# Nanobody variants against a bacterial KTSC domain-containing protein

Target, a KTSC domain-containing protein: MKAATAKMRRVEWNCNRYLRVERTVMKFQDTYFSREDRYSIGVESTSGRYYASIPVSNGILDYEEYYELTPDQYHQFLNDRGAAIDFVEACRRHEHDDLLLQQPGSNRGTSA

Starting nanobody, numbered sequentially along the chain: EVQLVESGGGLVQAGGSLRLSCVASGITIGDNHMAWYRQPPGNERDWVATIYGDNTYYADSVKGRFTVSRDNAKNTLYLQMNSLEPEDTATYYCWDFNDLIWGQGTLVTVSS

Folding the sequences together gives this model.
């Protein structure tokens, strides 16, 4: 059993709750979830940026790391599971830290 | 008041064509990131097509058959659906990523 807090796909899309009230607050809304490969794809609705996310844990807290995708990557990953998996595995190796939408703290977790 | 209103759905024979419209009011859609989604009966909402600026993207299942476009003079997003198949039966929704709103949906039924 993995300790990941993988996000479930949000079929209802509670988008209207996050109107433009706080432009600095990020609101991540998954549009696709892979339980088997433990990643999500989605849209950060405040800025409209696309992301891939992976669950991480530091032994105390479970949380998500969100990596920015280009529009081309986002739509490619919706169609091509293999491409998404390759990208996510690179994220797990910390090879895409420059794409992180939220900077990790000093006690950064790892994917289990 | 900001609204997206879909229309153009209906009953059509397999192999037929329909054009869906999504008329926006209260906003100007311009070059907004917009998409079509569909929800087949008893299933989750699936991505169909995206338009962003001059770029368009399609789910593999509709590529070559469906075309997303817009007419800014009419503030309207379109989905041209050709060579319709029974698996295209769904309620079709338009989505505006910039304004975080859905339309009410329009039902498309494709019969054999």
């Amino acid at each position: 059993m993995k300790a990941a807090t993988a996000k479930m796909r949000r079929v209802e899309w509670n988008c209207n709750r996050y109107l433009r009230v706080e432009r600095t607050v990020m609101k991540f809304q998954d549009t696709y979830f892979s339980r088997e490969d433990r990643y999500s794809i989605g849209v950060e609705s405040t800025s409209g940026r696309y992301y891939a996310s992976i669950p991480v844990s530091n032994g105390i807290l479970d949380y998500e790391e969100y990596y920015e995708l280009t529009p081309d990557q986002y739509h490619q990953f919706l169609n091509d599971r293999g491409a998404a998996i390759d990208f996510v595995e690179a994220c797990r190796r910390h090879e895409h830290d420059d794409l992180l939408l939220q900077q990790p703290g000093s006690n950064r977790g790892t994917s289990a | 008041e900001v609204q997206l209103v879909e229309s153009g759905g209906g009953l059509v024979q397999a192999g037929g064509s329909l054009r869906l419209s999504c008329v926006a009011s209260g906003i100007t859609i311009g070059d907004n990131h917009m998409a079509w989604y569909r929800q087949p009966p008893g299933n989750e909402r699936d991505w169909v097509a995206t338009i962003y600026g001059d770029n368009t993207y399609y789910a593999d299942s509709v590529k070559g058959r469906f075309t997303v476009s817009r007419d800014n003079a009419k503030n309207t997003l379109y989905l041209q659906m050709n060579s319709l198949e029974p698996e295209d039966t769904a309620t079709y929704y338009c989505w505006d990523f910039n304004d975080l709103i859905w339309g009410q949906g329009t039902l498309v039924t494709v019969s054999s």

All structures and binding outcomes here were predicted computationally, and none was measured.

## 1. T50V

The nanobody's T50, in CDR2, packed against and hydrogen-bonded to H75 on a target helix. T50V was predicted to diminish binding sharply relative to the starting design. No reliable pose emerged. Valine has nearly threonine's shape but lacks its hydroxyl, suggesting that the hydrogen bond mattered.

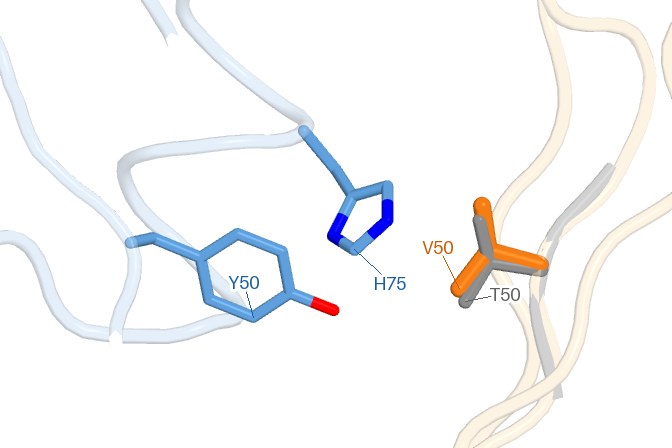
T50V overlaid on the earlier pose near target Y50 and H75, with the old side chain gray, the new one orange and target residues blue. Here and below, any dashes link polar atoms that lie close in one sampled model; some don't hold up in repeat predictions, and the text doesn't count them.

## 2. F97S

In CDR3, F97 rested against V43 on a target strand. F97S was expected to enhance affinity and became the current lead. Serine kept that contact, while the nanobody's Y52 gained packing against target Y50, and its W95 against T31 and V43. Removing the bulky ring may have let these neighbors settle closer.

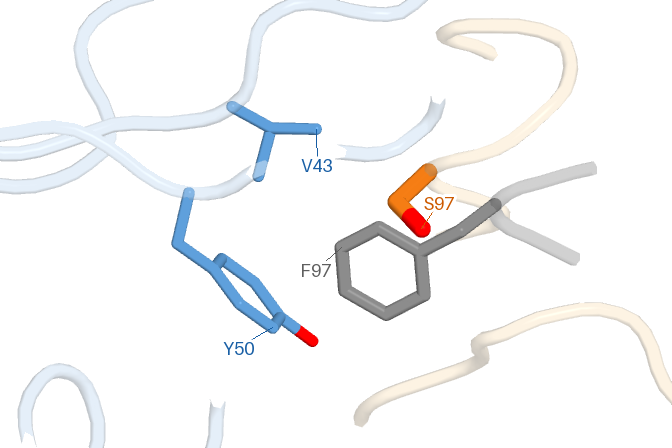
F97S with target V43 and Y50.

## 3. Y52L

Y52, in CDR2, lay against target Y50 and P71. With Y52L, predicted binding fell steeply. The complex could not be modelled with confidence; perhaps, in this background, nothing compensated for the ring's lost contacts.

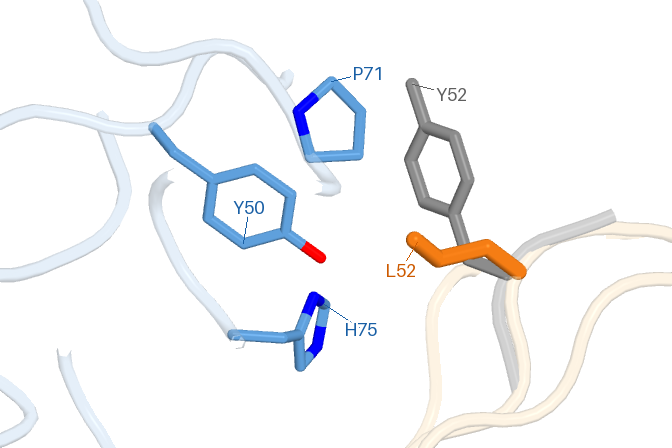
Y52L overlaid on the earlier pose near target Y50, P71 and H75.

## 4. Y52N

Y52N put a small amide in place of the same ring against target Y50 and P71. Expected affinity was greatly reduced, and no dependable pose resulted. Short, polar asparagine was probably a poor partner for those largely nonpolar surfaces.

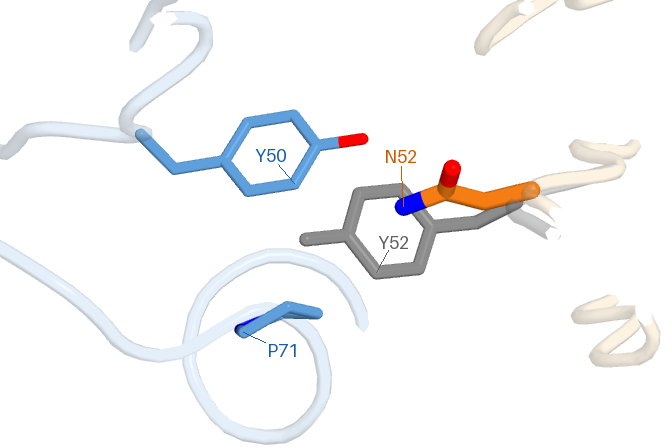
Y52N overlaid on the earlier pose near target Y50 and P71.

## 5. Y52F and Y58V

Y52F removed the hydroxyl from that ring, while Y58V replaced a CDR2 residue whose backbone hydrogen-bonded to target N79. The pair was predicted to diminish binding severely, leaving the pose uncertain. Either the missing hydroxyl or a backbone shift caused by the branched valine could have been responsible.

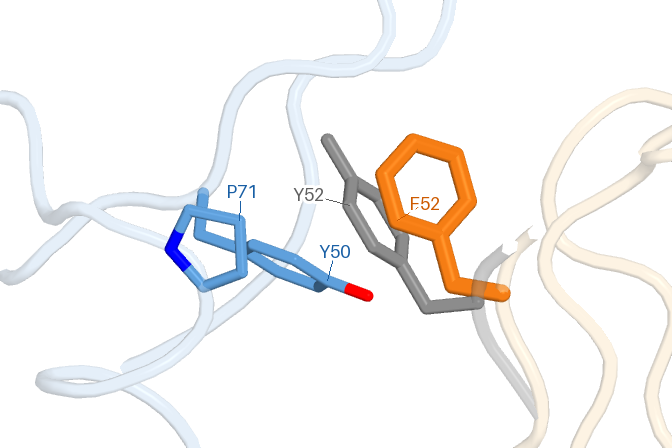
Y52F overlaid on the earlier pose near target Y50 and P71.

## 6. W95R

W95, in CDR3, covered T31 and V43 on the target's strands. A large loss of affinity was expected for W95R, which yielded no convincing pose. A flexible, charged arginine presumably could not replace the broad indole on this uncharged patch.

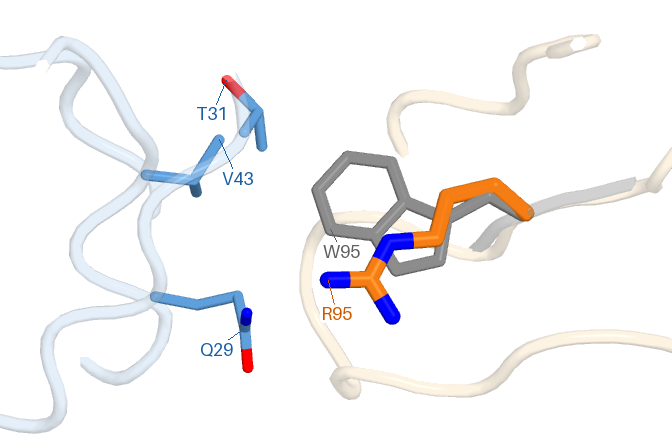
W95R overlaid on the earlier pose near target Q29, T31 and V43.

## 7. L100F

CDR3's L100 sat against target Q29 and the loop residue S45. L100F was predicted to bind far more weakly than the current lead. With no trustworthy pose, the cause was unclear, though a larger, rigid ring may not have fitted.

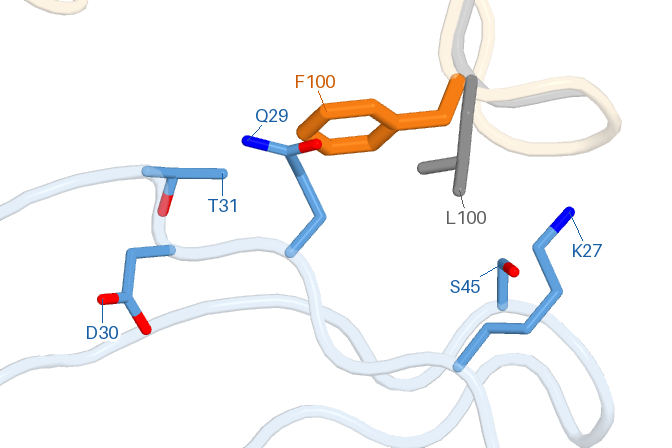
L100F overlaid on the earlier pose near target K27, Q29, D30, T31 and S45.

## 8. T50L

T50L gave a longer, nonpolar side chain to the nanobody position that hydrogen-bonded to target H75. It was expected to reduce affinity drastically, and the pose was unresolved. Like valine, leucine has no hydroxyl, again pointing to a need for a polar partner for the histidine.

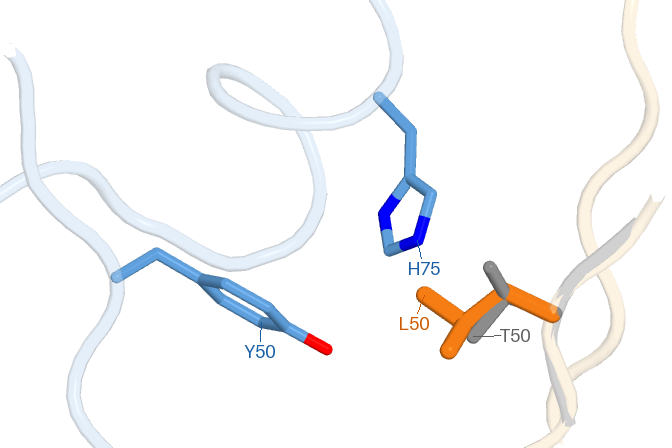
T50L overlaid on the earlier pose near target Y50 and H75.

## 9. Y57N and Y58L

Y57, in CDR2, lay along target P71, D72 and H75 and hydrogen-bonded to D72, while Y58's backbone bonded to N79. Together, Y57N and Y58L greatly diminished predicted binding. No reliable pose remained. Asparagine probably could not span the helix as tyrosine had, although Y58L may also have contributed.

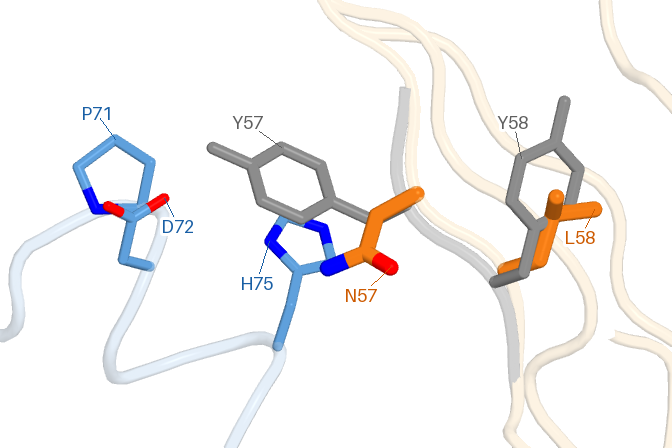
Y57N and Y58L overlaid on the earlier pose near target P71, D72 and H75.

## 10. Y52W and S97R

Y52W enlarged the ring against target Y50 and P71, and S97R placed a long, positive side chain where serine touched V43. Expected affinity dropped steeply. The docking was uncertain, and crowding at either site or the new charge might have been the cause.

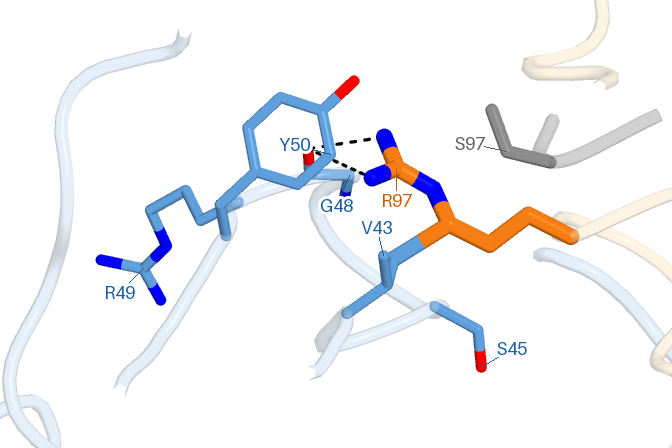
S97R with target V43, S45, G48, R49 and Y50.

## 11. N55S and S97E

N55, in CDR2, made no lasting target contact, whereas S97 touched target V43. N55S with S97E was predicted to boost binding greatly, and this variant became the current lead. S55 stayed clear of the target. E97 kept the V43 contact and both packed against and hydrogen-bonded to target Y50. Glutamate's reach and its carboxylate, a good acceptor for a tyrosine hydroxyl, offered a plausible explanation, though the substitutions were not tested separately.

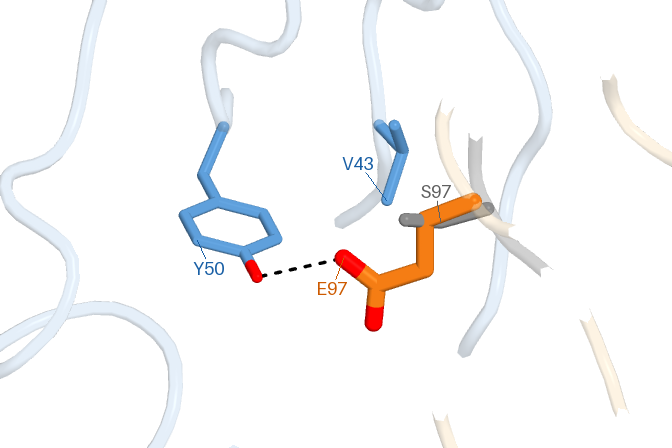
S97E with target V43 and Y50.

## 12. Y57G and N98G

Y57G stripped away the side chain lying on target P71, D72 and H75, and N98G removed one in CDR3 that grazed S45 and G48. The variant was expected to reduce affinity severely and had no credible pose. Losing tyrosine's extensive contacts seemed the likelier cause, but the glycines could also have loosened both loops.

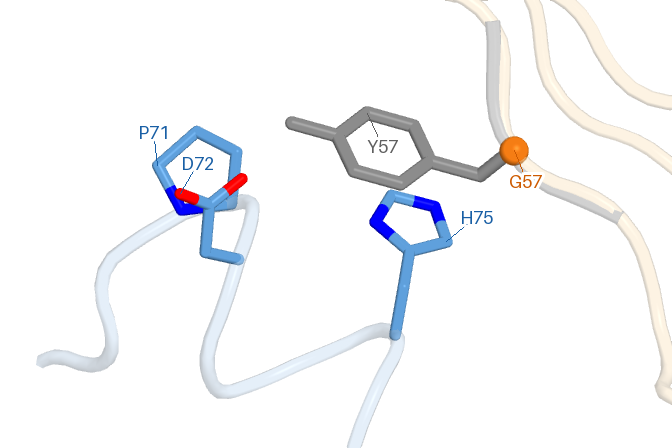
Y57G overlaid on the earlier pose near target P71, D72 and H75.

## 13. A59G and N98D

A59, in CDR2, only brushed target N79, as N98 did S45 and G48. Combining A59G and N98D was predicted to diminish binding. G59 still grazed N79, D98 grazed only S45, and the nanobody's Y52 lost its packing against target Y50. Added flexibility or a second negative charge beside E97 might have shifted the fit; the faint local contacts explained little.

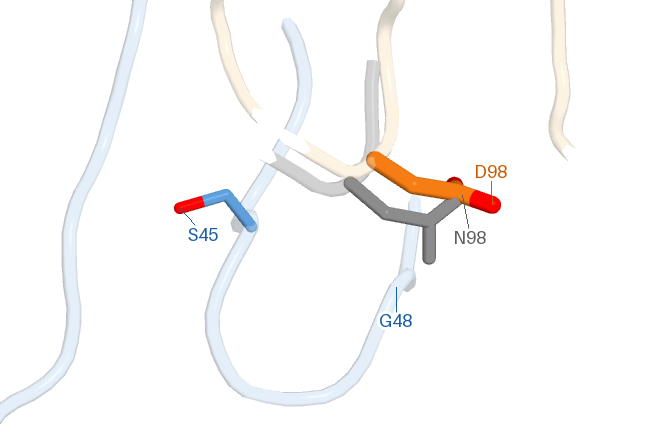
N98D with target S45 and G48.

## 14. Y57R

Y57R offered a positive charge in place of the tyrosine that bonded to target D72 and packed along P71 and H75. Predicted affinity was far lower, with no well-defined pose. Although arginine can pair with aspartate, this site appeared to prefer a flat ring bearing a hydroxyl.

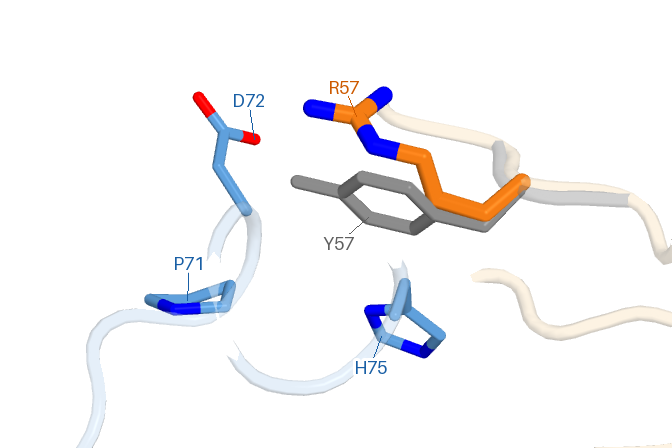
Y57R overlaid on the earlier pose near target P71, D72 and H75.

## 15. E97L and D99H

E97 touched target V43 and hydrogen-bonded to Y50, while D99, also in CDR3, had no persistent contact. E97L with D99H was expected to reduce affinity. L97 kept only V43, and H99 made no stable contact. The nanobody's Y52 lost target Y50, which H33 in CDR1 now packed against and hydrogen-bonded to. That exchange apparently did not make up for glutamate's lost bond, though D99H may have shared the responsibility.

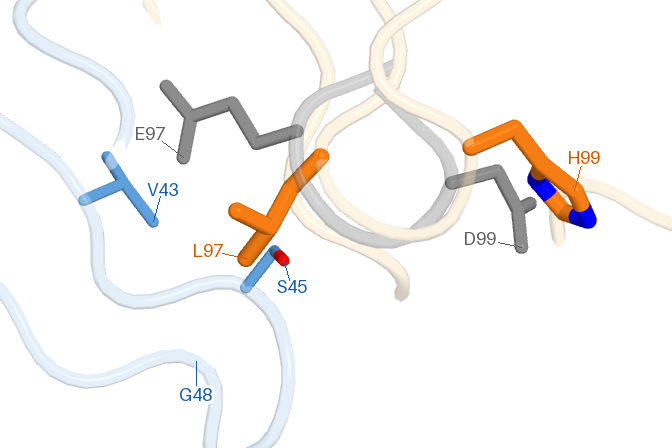
E97L and D99H near target V43, S45 and G48, with the old binder overlaid on the new pose.

## 16. Y52L and A59P

Y52 packed against target Y50 and P71, and A59 lightly touched N79. Y52L with A59P was predicted to boost binding and became the current lead. L52 retained only P71, P59 still brushed N79, and the nanobody's H33 gained packing and a hydrogen bond with target Y50.

Y52L alone had been strongly unfavorable in variant 3, so context mattered. With E97 and H33 engaging target Y50, the ring may have become dispensable. Proline may also have stiffened CDR2, but its contribution was not isolated.

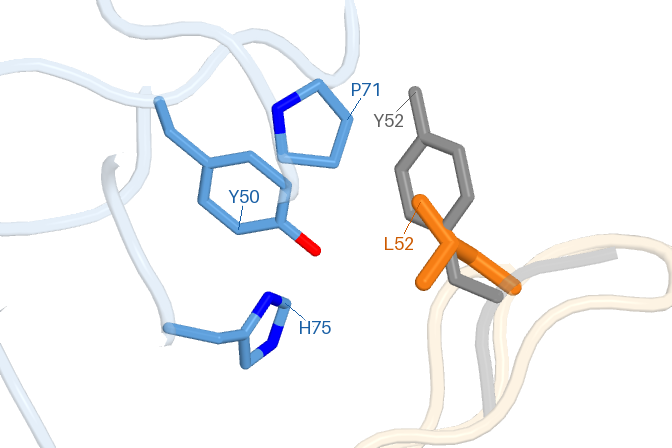
Y52L with target Y50, P71 and H75.

## The final design and what the target favored

Variant 16 was the best overall, carrying Y52L, N55S, A59P and F97E relative to the start. Its interface was confidently modelled, and it was predicted to bind far better than the starting nanobody.

Final sequence: EVQLVESGGGLVQAGGSLRLSCVASGITIGDNHMAWYRQPPGNERDWVATILGDSTYYPDSVKGRFTVSRDNAKNTLYLQMNSLEPEDTATYYCWDENDLIWGQGTLVTVSS

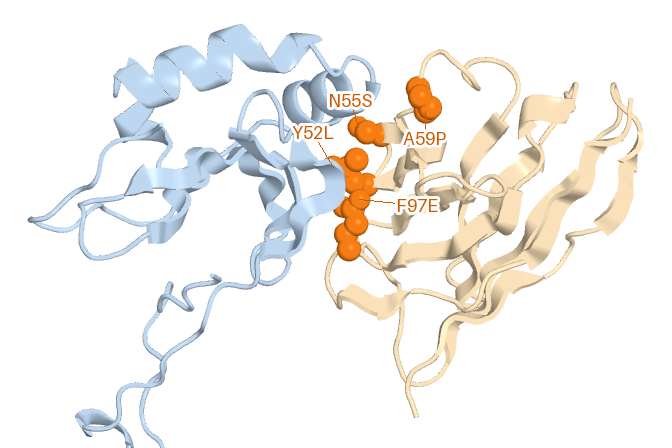
The final complex, with the target pale blue, the nanobody pale orange and side chains that differ from the start as orange spheres.

Along the target's helix, the predictions favored a small hydroxyl-bearing residue at nanobody position 50 for H75, and tyrosine at 57 to cover P71, D72 and H75. The framework's W47 packed against H75, L78 and N79, and its D60 backbone bonded to N79, though neither was varied. Position 52 suited a nonpolar surface against P71, with leucine favored only alongside the other substitutions.

Across the strands and adjoining loop, the predictions favored tryptophan at 95 over target Q29, T31 and V43, and leucine at 100 against Q29 and S45. Target Y50 was best served by partners that could both pack and hydrogen-bond: glutamate at 97, joined by H33.

The predictions argued against nonpolar replacements at nanobody position 50, arginine at 57 or 95, and phenylalanine at 97 or 100. Shrinking Y57, replacing Y58 and putting arginine or leucine at 97 also looked unfavorable, although those changes were only tried in pairs.